Nanobody mutations on the strands of a CENP-V/GFA domain

The surface covered by this nanobody (VHH) lay mostly on the beta strands of a CENP-V/GFA domain-containing protein from Pseudomonadota, extending to nearby loops and a short helical stretch. All structures and changes in binding described here came from computer modelling of the interface, and none was measured.

Target sequence: MRILDHHKGSFLCGDVQIIAVGSPCRVGVCHCFDCRKHHGAMFYAAAIFAEASVSVVGETNDFRGRHFCVRCGSSVFAKTDDEIEIHLGVLDNTEGLSPTYECWATNRASWLHEFPQTKQFERDRDEKSGIKKP

Starting nanobody: QVQLVESGGGLVQAGGSLRLSCTASGRTESIVGNAWFRQAPGKEREFLATVLVKNGTTYYMDSVKGRFTISRDKGKNTVYLQMDSLKPEDTAVYYCTAVAYGRSLEDYWGQGTQVTVSS

Here is the predicted structure of the unmutated complex.
Amino acid sequence: MRILDHHKGSFLCGDVQIIAVGSPCRVGVCHCFDCRKHHGAMFYAAAIFAEASVSVVGETNDFRGRHFCVRCGSSVFAKTDDEIEIHLGVLDNTEGLSPTYECWATNRASWLHEFPQTKQFERDRDEKSGIKKP
Amino acid sequence: QVQLVESGGGLVQAGGSLRLSCTASGRTESIVGNAWFRQAPGKEREFLATVLVKNGTTYYMDSVKGRFTISRDKGKNTVYLQMDSLKPEDTAVYYCTAVAYGRSLEDYWGQGTQVTVSS
């Protein structure tokens, strides 16, 4: 078992390496079609950190703020104003990073169930004060 | 390819202070973060604090927040742990670590330095 003092992750090929320190602001799942199409997966799961808490080594390409590897195709994070959404699938250890909410629940595939302890949102999280899209 | 050497441990009375140092050598340019852990006899290793190299962002466990401060000296490849208001339960071997990039992010550990806090 690894001793966690930070959250480490990388692209499949290893060309980009990510470290985040401390606890994420939140951990959640998204069922929107943009997330599904970008990942080729039936949902997107991410831990959201303040940008200052994350260091990314190596170069990424992006499409509308969604960062990926040009060599291996790994989709690793999305960047907004002062936050970085790190995809749980790229992290080496996700212990303690259980989702607490699901966004775009209206798009959840009919054969998927809700996670046991998540708050359900029909669309984006309902956080009105100051939240802006990238 | 990174070596770490801790120093500054010793005997100190409760309520006192101590500053640990950890000097890195080898491929030090690849270090992206540093941390401190401790291990008391018969207990599992405990994470204490970490710092990012890029911007100095820190994170502390609740057990030491407000009493311990992690910092780095940019010019000397050295990370510090300032320990204030020490308690007998802080008695342990203290280890510094580094996370460095290469083929993947790898963890490196020092040999440890003993801190003993007497009541």

Residues were numbered sequentially along each chain, without an antibody numbering scheme. In the starting model, the binder's CDR2 lay against target I19, V21, G22 and A52 through S55, while CDR3 reached H6, K8, Q17, I19 and V57. Framework residues sat beside target D5. Each mutant was made from the best design so far, the incumbent, and compared with it.

The first mutation was L to M at position 52, in CDR2, where the leucine rested against target I19, V21, S53 and V54. Predicted binding was far weaker, and the mutation was dropped. The mutant could not be placed on the target with confidence. Methionine is also hydrophobic, but its longer, unbranched chain may have fitted this spot poorly.

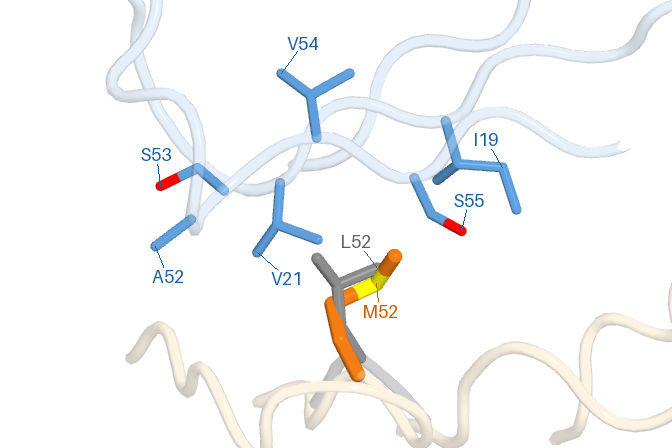
L to M at position 52 near target I19, V21, S53 and V54, with the old side chain gray, the new one orange and target residues blue. Each close-up shows one of several predicted models, with close polar atoms joined by dashes; the discussion ignores those that don't recur across predictions.

Next came Y to F at position 59, a CDR2 tyrosine lying on target G22. The mutant performed about the same in silico, so tyrosine stayed. Phenylalanine kept the G22 contact, and binder M61 picked up target I3. The hydroxyl apparently contributed little.

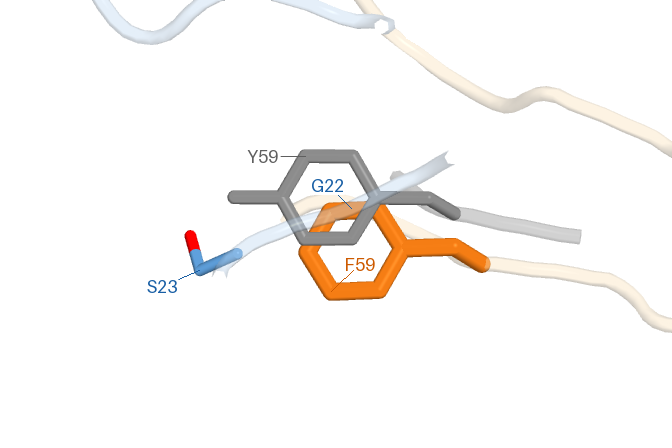
Y to F at position 59, beside target G22 and S23.

L to F at position 52 again replaced the leucine touching target I19, V21, S53 and V54. This was predicted to destabilize the complex severely and was discarded. No reliable binding arrangement emerged. As with methionine, hydrophobicity was not enough, suggesting that leucine's size and shape mattered.

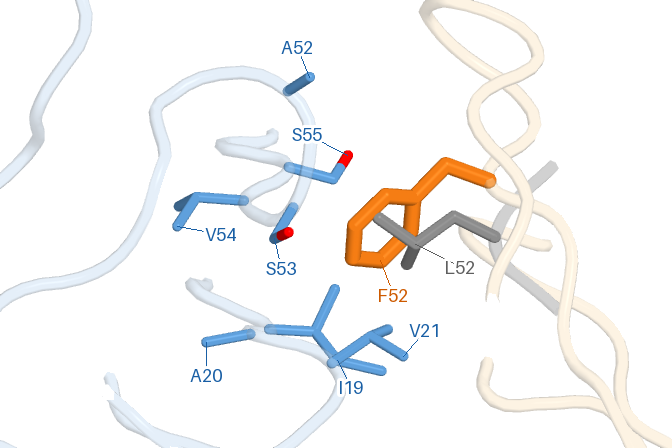
L to F at position 52, near target I19, V21, S53 and V54.

G to T at position 102 altered a CDR3 glycine whose backbone hydrogen-bonded to target Q17. The mutant underperformed in silico and was set aside. Threonine made no lasting target contact. Binder Y101 gained Q17, but binder V32, F37 and V99 lost target I19, D5 and H6, respectively. Glycine allows backbone angles that threonine resists, and the loop may have needed them.

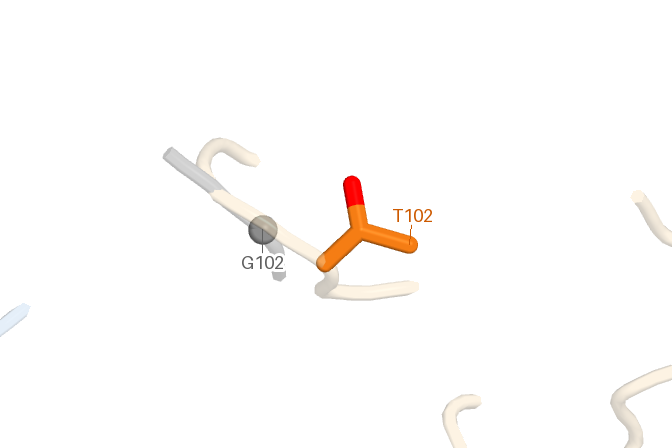
G to T at position 102, with no target residue close enough to be drawn.

One mutant combined N to F at position 55 with S to D at position 104. The CDR2 asparagine had hydrogen-bonded to the backbone of target A52, while the CDR3 serine only grazed target Q17. The pair was expected to give a weaker binder, and neither was kept. Its placement was uncertain. Phenylalanine's side chain cannot replace that hydrogen bond, although the added negative charge could also have been responsible.

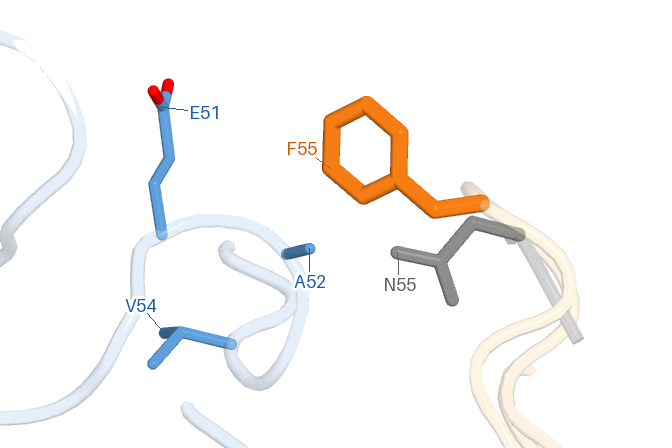
N to F at position 55, near target E51, A52 and V54.

L to P at position 52 was paired with Y to Q at position 101. The leucine lay on target I19, V21, S53 and V54, and the CDR3 tyrosine on target V57. Predicted binding was much weaker, leaving the incumbent in place. The model found no dependable pose. Proline may have distorted CDR2, and glutamine offers less nonpolar surface than tyrosine, but the effects could not be separated.

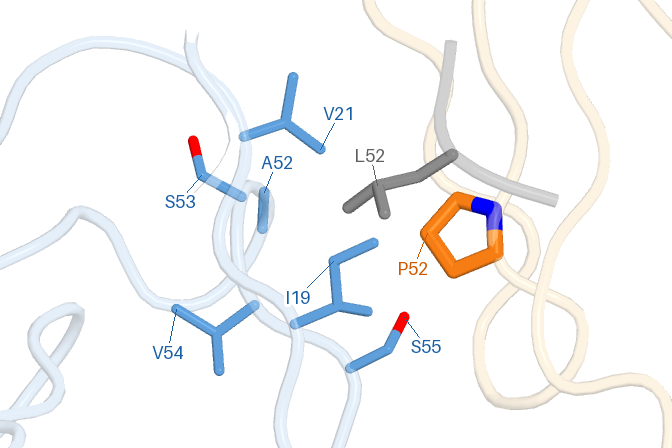
L to P at position 52, near target I19, V21, S53 and V54.

G to L at position 33 came with V to T at position 99. The CDR1 glycine had no consistent target contact, and the CDR3 valine touched target H6 and I19. This mutant outperformed in silico and became the incumbent, carrying both mutations forward. L33 now packed against H6 and I19, while T99 retained only I19. Binder V32, F37 and L52 lost target I19, D5 and V54, respectively. Leucine plausibly filled space that glycine had left empty, though neither mutation was tested alone.

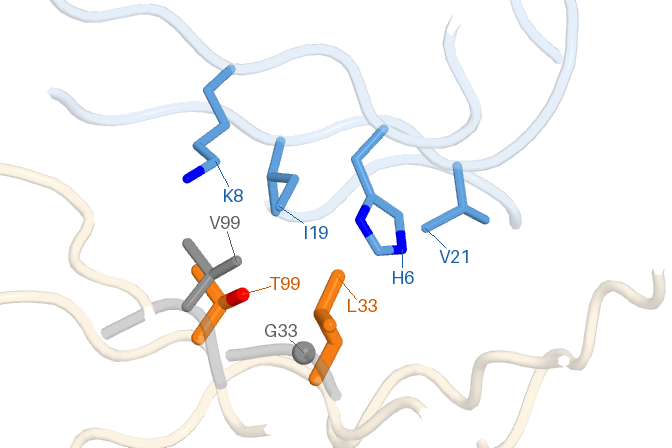
G to L at position 33 and V to T at position 99, near target H6, K8, I19 and V21.

L to I at position 33 and Y to L at position 101 changed the residues touching target H6 and I19, and target V57, respectively. Together they were predicted to destabilize the complex and were rejected. I33 added target V21 and L101 added target Q17, but binder G102 and R103 both lost their backbone hydrogen bonds to Q17. The extra packing may not have repaid that loss, which could have stemmed from either mutation.

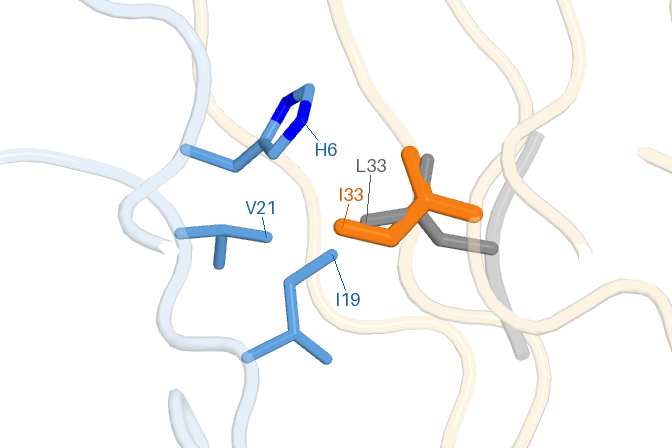
L to I at position 33, beside target H6, I19 and V21.

L to T at position 33 replaced only the leucine on target H6 and I19. Predicted binding was weaker, so leucine remained. Threonine touched I19 but not H6, and binder V32 regained I19. A shorter, more polar side chain probably covered this patch less well, supporting a role for leucine in the earlier gain.

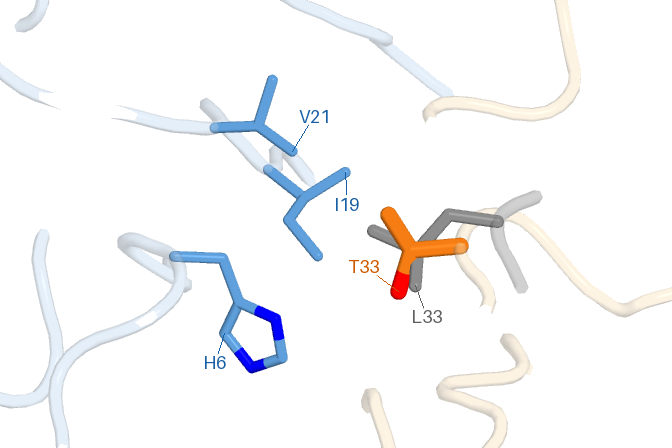
L to T at position 33, beside target H6, I19 and V21.

In CDR2, T to W at position 57 replaced a threonine that touched target A52 and hydrogen-bonded to its backbone. The mutation was predicted to stabilize the complex, and this mutant took over as incumbent. Tryptophan gave up the hydrogen bond but spread across target V21, A52 and S53. Binder Y59 gained V21 and binder L105 gained target I19, while binder L52 lost V21 and binder K54 lost target S55. The broad ring likely buried enough of these small side chains to outweigh the losses.

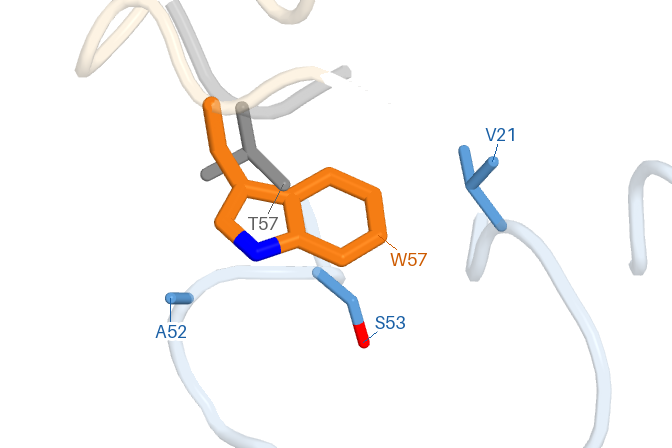
T to W at position 57, near target V21, A52 and S53.

E to Y at position 106 changed a CDR3 glutamate that scarcely reached target K8. The mutant was expected to be a far weaker binder and was abandoned. Tyrosine packed against target H6 and hydrogen-bonded to it, and binder Y101 and L52 also gained contacts. However, binder L33 lost H6, binder T99 lost target I19, and binder K54 lost its hydrogen bond to the backbone of target E51. The new ring may have competed with L33 for the histidine and shifted the interface.

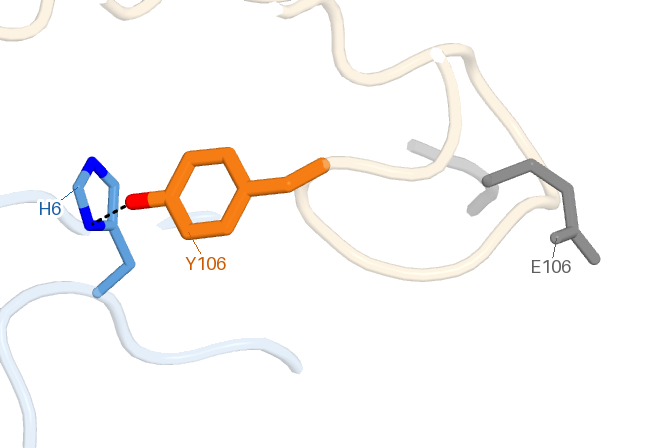
E to Y at position 106 beside target H6, with the old binder laid onto the new pose.

L to I at position 105 involved a CDR3 leucine spanning target K8, Q17, I18 and I19. It underperformed in silico and was not retained. Isoleucine lost I18, and binder L33 and T99 both lost I19. Binder V32 gained I19, and a hydrogen bond to target H6 from binder D107 appeared as that from binder T50 disappeared. Branching closer to the backbone may have disturbed the packing around I19.

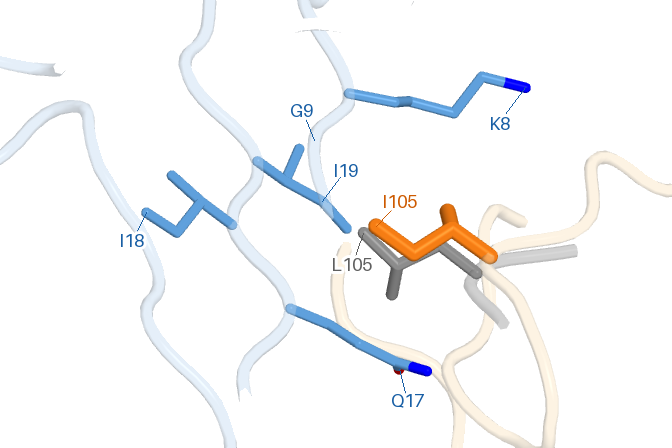
L to I at position 105, near target K8, Q17, I18 and I19.

T to W at position 50 replaced a CDR2 threonine that hydrogen-bonded to target H6 and touched target V21. Predicted binding was far weaker, and threonine stayed. Tryptophan kept V21 but lost the hydrogen bond. Binder L33 and L52 gained V21 and binder V32 gained target I19, whereas binder W57 and Y59 lost V21 and binder F47 lost target D5. The bulky ring probably crowded its neighbours out of position.

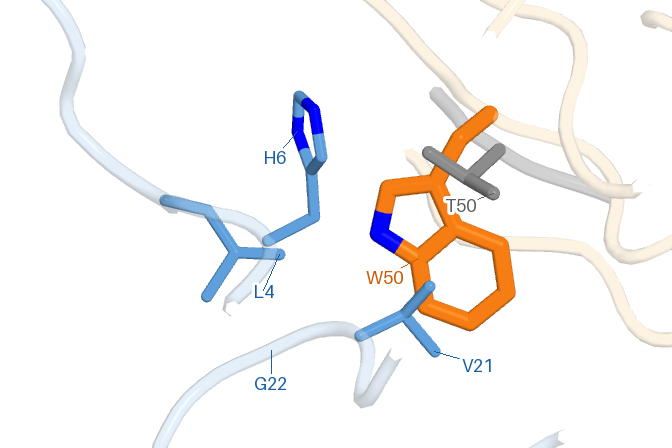
T to W at position 50, near target L4, H6, V21 and G22.

Y to I at position 59 replaced the tyrosine that by now covered both target V21 and G22. The mutant underperformed by a wide margin in silico and was dropped. Isoleucine held only V21. Despite gains at binder V32 and K54, binder T50 lost its hydrogen bond to target H6 and binder L105 lost target I19. Since phenylalanine had been tolerated earlier, a flat ring against the glycine seemed to be what mattered.

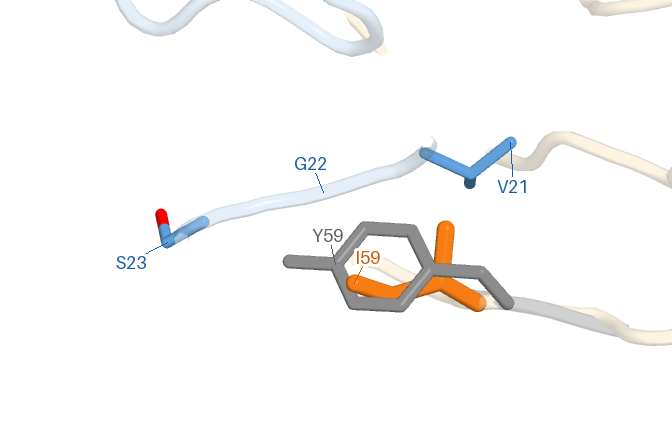
Y to I at position 59, beside target V21, G22 and S23.

In CDR1, V to N at position 32 accompanied L to F at position 33. The valine only brushed target I19, S55 and V57, while the leucine sat on target H6 and I19. The pair was predicted to destabilize the complex greatly, and the incumbent stood. No trustworthy pose was obtained. Phenylalanine may have been too bulky, or asparagine too polar beside nonpolar target residues.

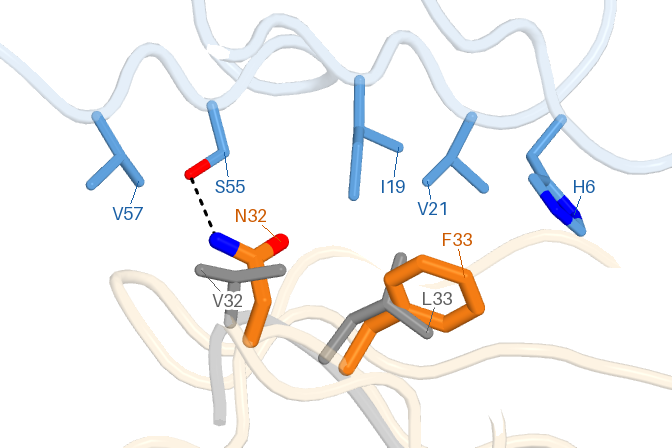
V to N at position 32 and L to F at position 33, near target H6, I19, V21, S55 and V57.

The best design carried G to L at position 33, T to W at position 57 and V to T at position 99. Its predicted binding was far stronger than that of the starting nanobody, with moderate confidence in the modelled interface.

Final nanobody: QVQLVESGGGLVQAGGSLRLSCTASGRTESIVLNAWFRQAPGKEREFLATVLVKNGWTYYMDSVKGRFTISRDKGKNTVYLQMDSLKPEDTAVYYCTATAYGRSLEDYWGQGTQVTVSS

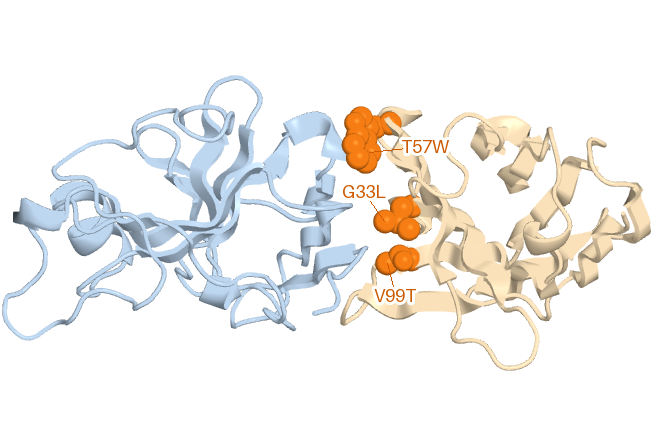
The whole final complex, with the target pale blue, the binder pale orange and side chains that differ from the start as orange spheres.

Overall, the predictions favored well-fitted nonpolar cover over target H6, I19 and V21. On the binder, that meant leucine at 33 against H6 and I19, leucine at 105 across K8 and Q17 through I19, tryptophan at 57 over V21, A52 and S53, and an aromatic ring at 59 against G22. Leucine was also preferred at 52, although alternatives were tried only in the starting design.

The favored design held polar links too: binder T50 to target H6, binder K54 and N55 to target backbone at E51, A52 and V54, and the backbones of binder G102 and R103 to target Q17. Binder D107 formed a salt bridge with target K8, though this position was never varied. The predictions argued against large rings at binder positions 50 and 106, beta-branched replacements at 33, 59, 102 and 105, and new contacts gained at the expense of established ones.